Reshaping a nanobody against a BolA family regulator

The surface this nanobody covers is a helix and a neighboring strand on a BolA family transcriptional regulator from Alphaproteobacteria, mixing hydrophobic side chains with exposed polar and positively charged ones. Structures and outcomes here are all computed, so every binding verdict is a prediction, not a measurement.

Target sequence: MQKPIETLIRTRLTKGLDLRYLQIENQSHLHAGHKAMQGVTHAETHFVLRLWAKEFESLSLVKQQRLVYGLLKDLMPQPIHALSLKIKSELDFSG

Starting nanobody: QVQLQESGGGLVQPGGSLRLSCAASGRISSDYMMSWFRQAPGKEREFVATAGWSFPFTFYADSVQGRFTVSRDNAKNTVYLQMNSLKPEDTAVYYCAISSEDSDDDDYHYWGQGTQVTVSS

Numbering runs sequentially along each chain, without an antibody scheme. Replacements are always in the binder, and each mutant is made from, and compared with, the best design so far.

1. T58I replaces a CDR2 threonine whose backbone pairs with target Leu83 and Leu85 and which hydrogen-bonds to target Ser84. Predicted affinity decreases. No reliable pose emerges, so the missing hydroxyl is only a possible cause.

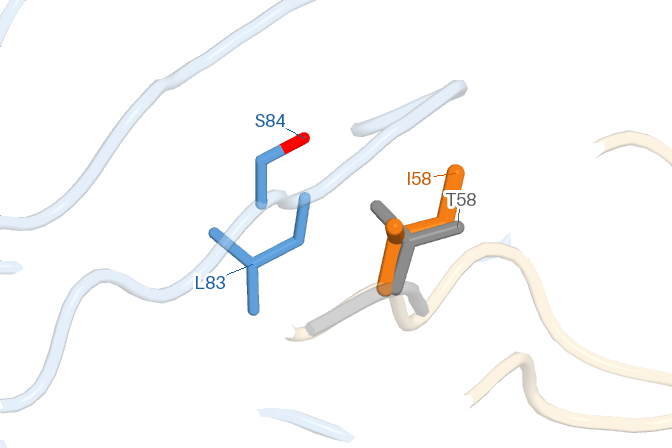
T58I near target Leu83 and Ser84, with the old side chain gray, the new one orange and target residues blue. Each close-up shows one of several predicted models, with close polar atoms joined by dashes; the text counts only contacts that most of the models share.

2. D102Y changes a CDR3 aspartate that has no consistent target contact. The mutant is expected to be a weaker binder. Tyrosine finds no lasting partner either, leaving the loss unexplained.

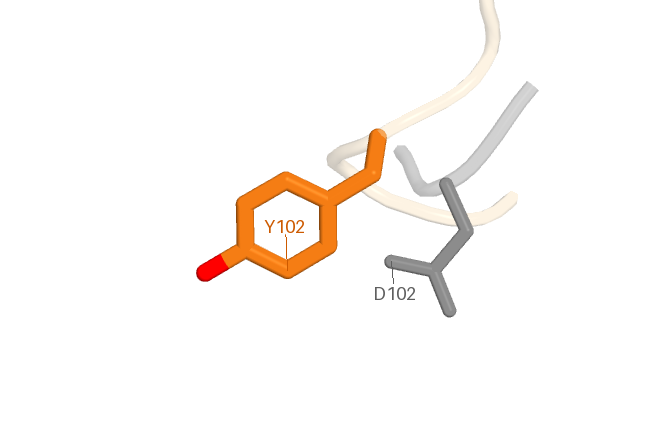
D102Y, with no target residue close enough to draw.

3. F59L shrinks a CDR2 residue lying against target Leu61, Gln65, Leu85, Lys86 and Ile87. The predicted loss is large. The complex cannot be modelled confidently; perhaps leucine cannot span helix and strand as the ring does.

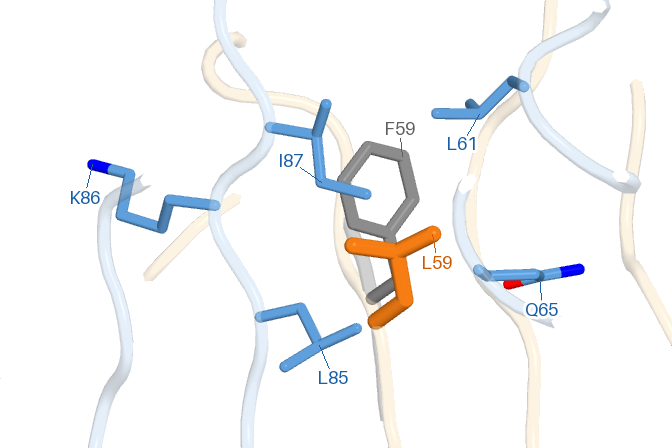
F59L with target Leu61, Gln65, Leu85, Lys86 and Ile87.

4. M34L alters a CDR1 residue with no regular hold on the target. The calculation favors it, and it is carried forward. Leu34 also stays off the interface, but neighboring Met33 now touches target Gln65, suggesting an indirect effect on the loop.

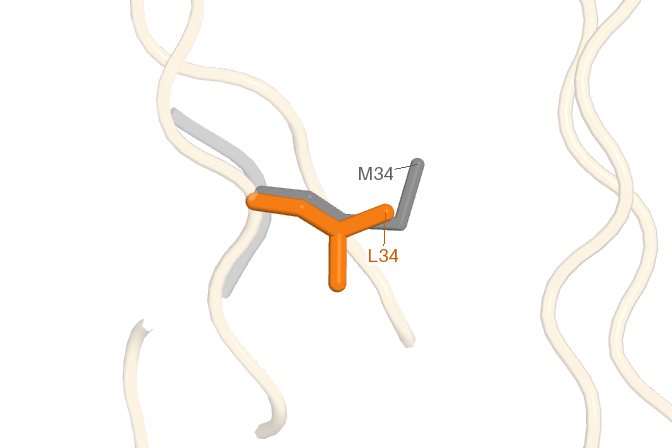
M34L, with no target residue within drawing distance.

5. D31S/S100Q/E101G changes residues around target Arg66: CDR1 Asp31 makes a backbone hydrogen bond to it, while in CDR3 Ser100 grazes it and Glu101 rests against it. The combination is predicted to weaken binding. Ser31 loses contact, and Gln100 and Gly101 only brush the arginine. Removing negative charge near it may hurt, though no replacement is isolated.

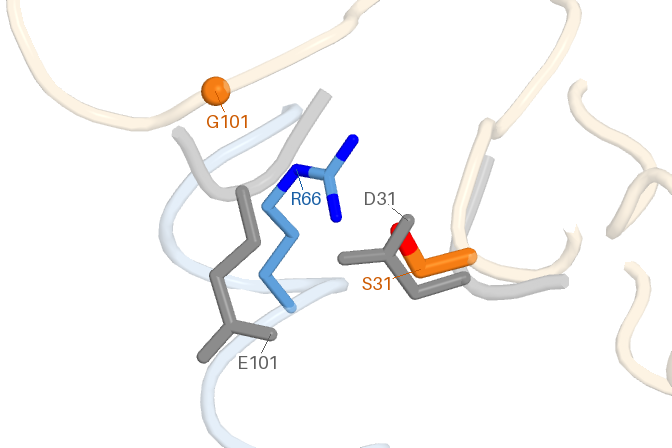
D31S and E101G beside target Arg66.

6. T58I returns, now with Leu34 present; Thr58 still bonds to target Leu83, Ser84 and Leu85. Predicted affinity decreases sharply. Ile58 keeps only the Leu83 backbone bond, and binder Met33 leaves target Gln65. Frayed strand pairing is a plausible cause.

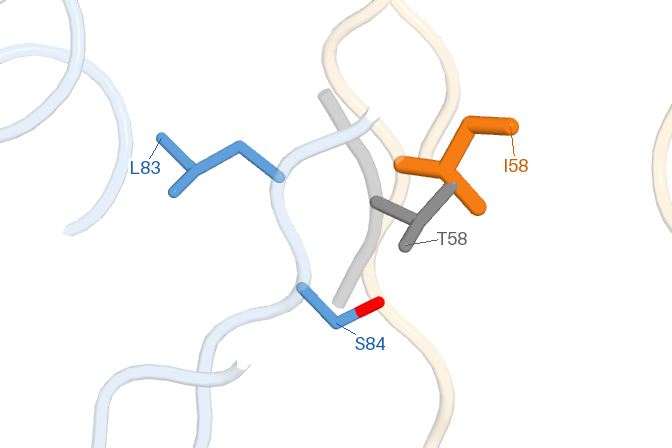
T58I beside target Leu83 and Ser84.

7. M33F/P56G/S99G touches every CDR. Met33 contacts target Gln65, Arg66 and Tyr69; Pro56 lies against target Met76, Pro77, His81 and Ala82 and pairs with Leu83; Ser99 hydrogen-bonds to target Arg66. The result is a predicted gain, and all three replacements are kept. Phe33 retains Arg66 and Tyr69, Gly56 only the backbone pairing, and Gly99 no contact. The pose shifts, bringing framework Phe37 and Phe47 onto target Val62, and Phe47 onto target Gln65. The binder's Asp31, Phe59 and Asp107 release target Arg66, Lys86 and Ser60, respectively. Better seating on the helix may outweigh these losses, but no single replacement can be credited.

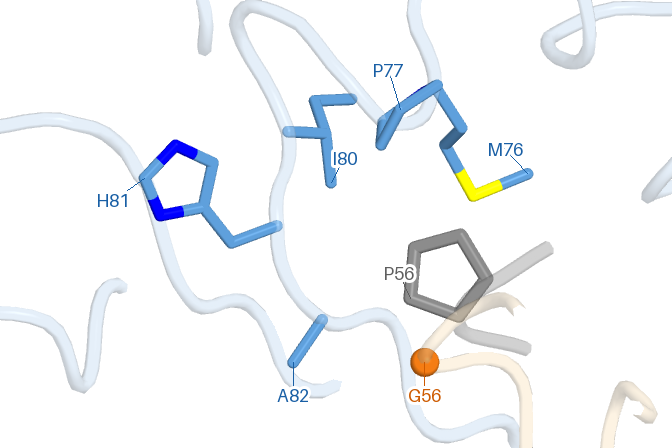
P56G with target Met76, Pro77, Ile80, His81 and Ala82.

8. S103W enlarges a CDR3 serine that makes a backbone hydrogen bond to target Arg66. The calculation strongly disfavors it. Trp103 hardly reaches the arginine, and binder Phe33, Phe47 and Asp102 lose target Arg66, Gln65 and Lys63, respectively. The bulky ring probably displaces the loop.

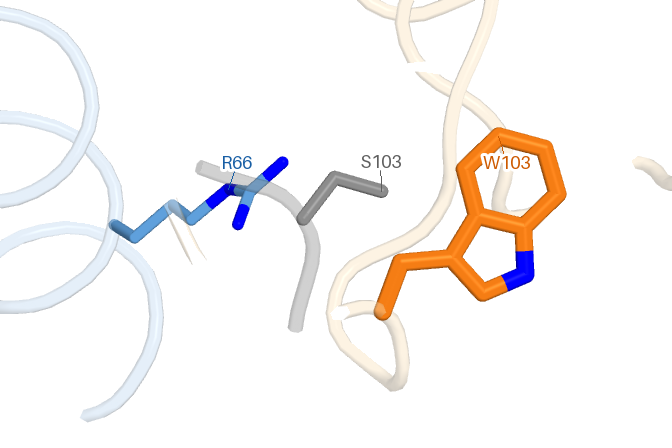
S103W beside target Arg66.

9. Y108I replaces a CDR3 tyrosine that covers target Val62 and hydrogen-bonds to target Arg66. The mutant is expected to be a much weaker binder. Ile108 does neither job. Binder Asp104 gains a salt bridge to target Lys63, but Asp102 loses its bond there, and the binder's Phe47 contact and Thr50 hydrogen bond with target Gln65 disappear. Tyrosine's reach and polar tip seem to brace this region.

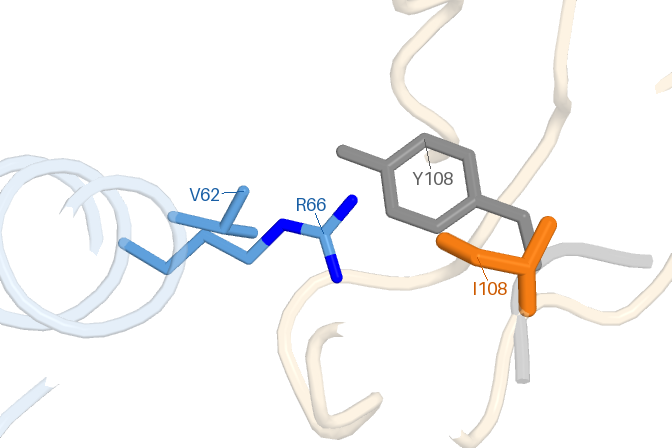
Y108I with target Val62 and Arg66.

10. T50I/F55M/Y108L changes CDR2 Thr50, hydrogen-bonded to target Gln65; CDR2 Phe55, resting on target Tyr69; and Tyr108, holding target Val62 and Arg66. A large predicted loss follows. Ile50 and Met55 keep their packing, but position 50 loses its hydrogen bond and Leu108 disengages. Losing Tyr108 might suffice, judging from Y108I.

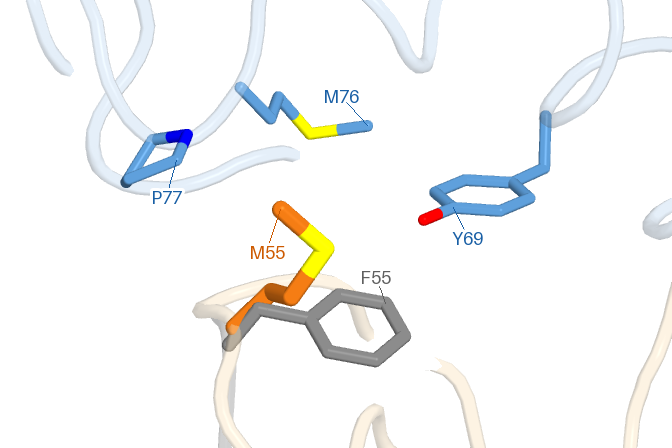
F55M with target Tyr69, Met76 and Pro77.

11. G56W/T58Y/S100W puts large rings at Gly56 and Thr58, which pair with the target strand, and at Ser100, which has a backbone bond to target Arg66. Predicted affinity decreases steeply. The backbone bonds survive, Trp56 reaches target Pro77 and His81, and Tyr58 lies against target Ser84 without hydrogen-bonding to it. However, binder Phe37, Glu101 and Asp102 lose target Val62, Lys73 and Lys63, respectively. Added bulk may loosen the fit on the helix.

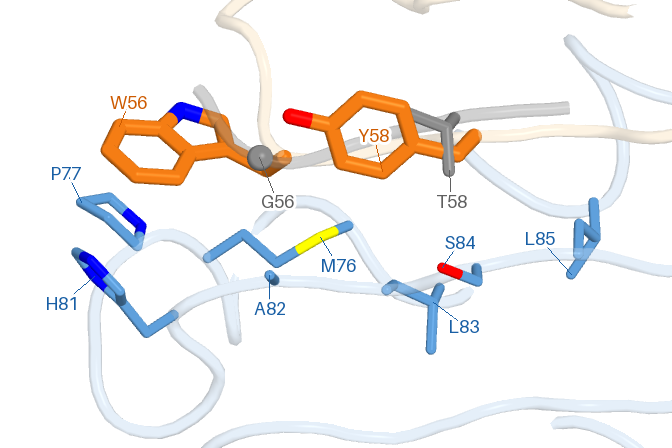
G56W and T58Y with target Pro77, His81, Leu83, Ser84 and Leu85.

12. F33Q/F55L/F59P exchanges the rings of Phe33, on target Arg66 and Tyr69; Phe55, on Tyr69; and Phe59, on target Leu61, Gln65, Leu85 and Ile87. This is predicted to weaken binding greatly. No dependable pose remains. Lost aromatic packing and a proline beside the strand pairing are both suspects.

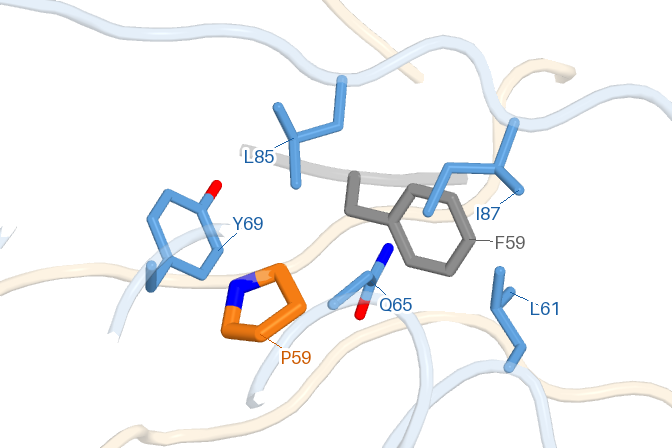
F59P with target Leu61, Gln65, Tyr69, Leu85 and Ile87.

13. T58I is now tried in the design carrying Phe33, Gly56 and Gly99, where Thr58 again bonds to target Leu83, Ser84 and Leu85. Predicted affinity is essentially unchanged, and Thr58 stays. Ile58 loses the Ser84 bond but preserves both backbone pairings. The hydroxyl appears dispensable here, so a replacement's cost can depend on its surroundings.

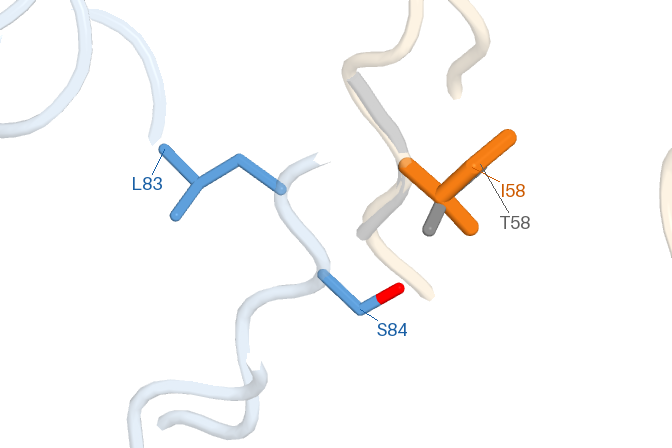
T58I next to target Leu83 and Ser84.

14. F59I/D102Y/D104Y replaces Phe59, which bridges target helix and strand, and two CDR3 aspartates: Asp102 has a backbone bond to target Lys63, while Asp104 touches that lysine and hydrogen-bonds to target Ser60. The predicted loss is severe, and no trustworthy pose is found. This echoes F59L, although removing acids near a lysine could also contribute.

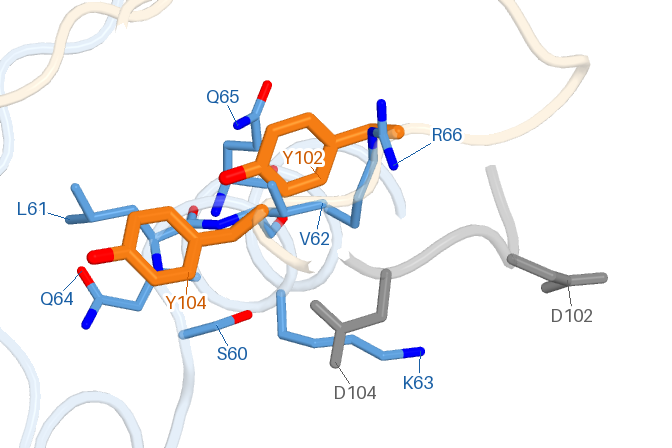
D102Y and D104Y laid onto the earlier design's pose, near target Ser60, Val62, Lys63 and Arg66.

15. S100D adds a charge where the binder makes a backbone hydrogen bond to target Arg66. The calculation is about neutral, and Ser100 is retained. Aspartate keeps that bond and forms no salt bridge, suggesting that this side chain matters little.

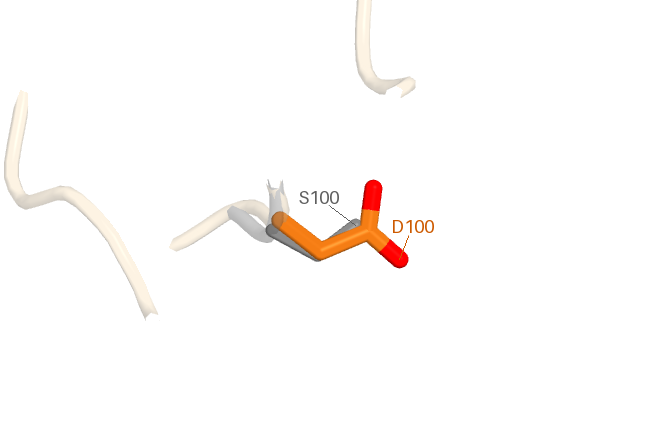
S100D, with no target residue near enough to show.

16. F57I replaces a CDR2 ring nestled among target Gln65, Tyr69, Leu83 and Leu85. The mutant is expected to be a far weaker binder. Its placement becomes uncertain. Hydrophobicity alone appears insufficient; the site probably needs a broad, flat side chain.

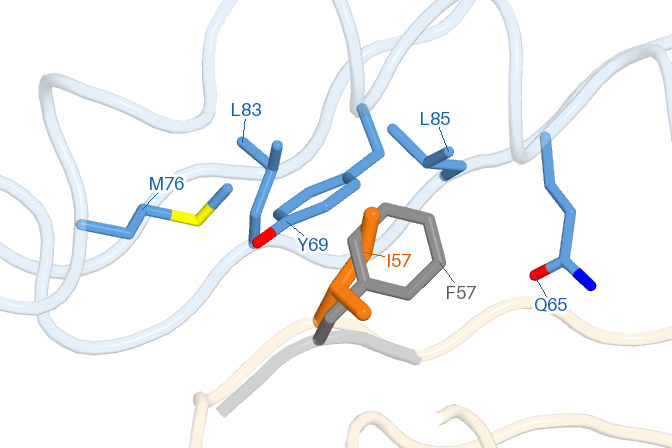
F57I with target Gln65, Tyr69, Met76, Leu83 and Leu85.

17. T58N offers a different polar group where Thr58 bonds to target Leu83, Ser84 and Leu85. It is disfavored by the calculation. Backbone pairing persists, but the Ser84 bond goes and the pose moves. Binder Phe33, Trp53 and Phe57 gain target Gln65, Tyr69 and Leu72, respectively, while binder Phe37 and Phe47 leave Val62 and Phe55 leaves Tyr69. Since isoleucine is tolerated in this design, the shift is a likelier cause than the missing bond.

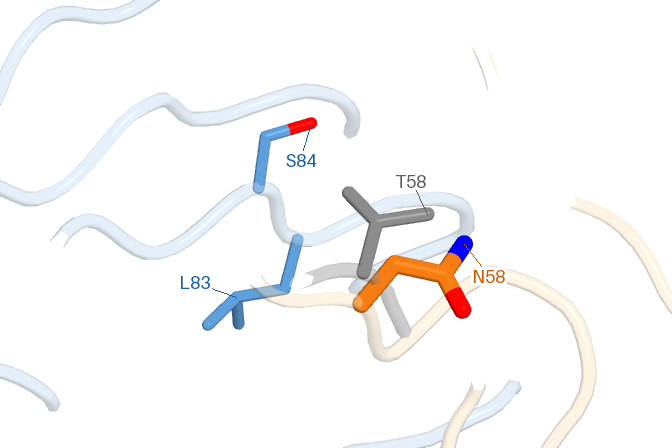
T58N with target Leu83 and Ser84.

18. F57Q/D104H/D105T alters Phe57, set between target helix and strand; Asp104, at target Ser60 and Lys63; and CDR3 Asp105, against target Val62. Predicted affinity decreases greatly, and the model cannot place the binder reliably. Losing the Phe57 ring could be enough, as with F57I, so the aspartates' share is unknown.

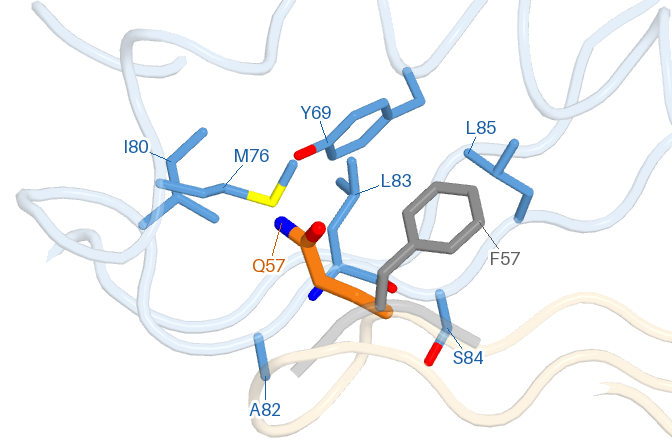
F57Q laid onto the earlier design's pose, with target Tyr69, Met76, Leu83 and Leu85.

19. S100A/D105Q/Y108R changes Ser100, backbone-bonded to target Arg66; Asp105, on target Val62; and Tyr108, which touches both. It is predicted to weaken binding markedly. Ala100 keeps its bond, but Gln105 and Arg108 disengage, and the same contacts with target Gln65 and Lys63 vanish as with Y108I. That pattern again points toward the missing tyrosine.

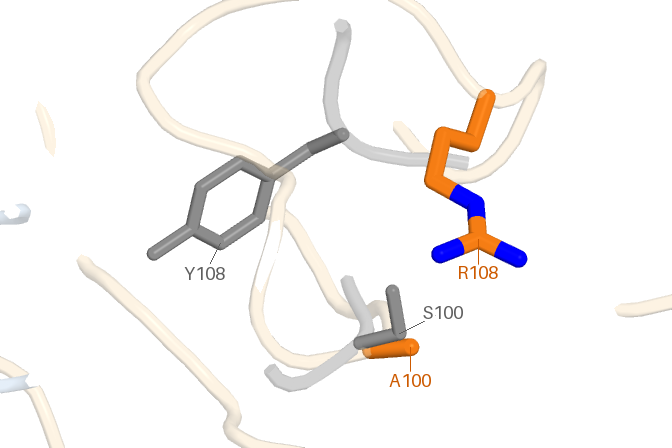
Y108R and S100A, with the old binder laid onto the new pose and no target residue close enough to draw.

The best design overall is mutant 7, carrying M33F/M34L/P56G/S99G. It is expected to be a much stronger binder than the starting nanobody, though its modelled interface is only moderately confident.

Final nanobody: QVQLQESGGGLVQPGGSLRLSCAASGRISSDYFLSWFRQAPGKEREFVATAGWSFGFTFYADSVQGRFTVSRDNAKNTVYLQMNSLKPEDTAVYYCAIGSEDSDDDDYHYWGQGTQVTVSS

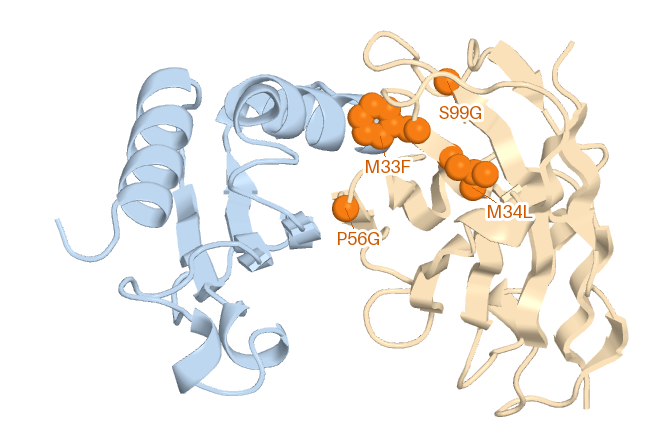
The final complex, with the target pale blue, the binder pale orange and side chains that differ from the start as orange spheres.

For this target, the predictions favor aromatic rings at binder positions 57 and 59, bridging the helix and the hydrophobic strand residues Leu83, Leu85 and Ile87. They also favor tyrosine at 108, which both covers target Val62 and hydrogen-bonds to Arg66. Binder positions 56 and 58 supply backbone pairing with the strand, and threonine is the safest choice tried at 58. Leucine is preferred at 34, while Phe33, Gly56 and Gly99 are supported only as a set.

The favored pose also puts framework Phe37 and Phe47 on target Val62, binder Thr50 at target Gln65, and an acidic CDR3 along target Lys63, Arg66 and Lys73, though most of these contacts are not tested singly. The predictions argue against trading the rings at 57, 59 or 108 for nonaromatic side chains, putting tryptophan at 103, or adding several bulky residues at once.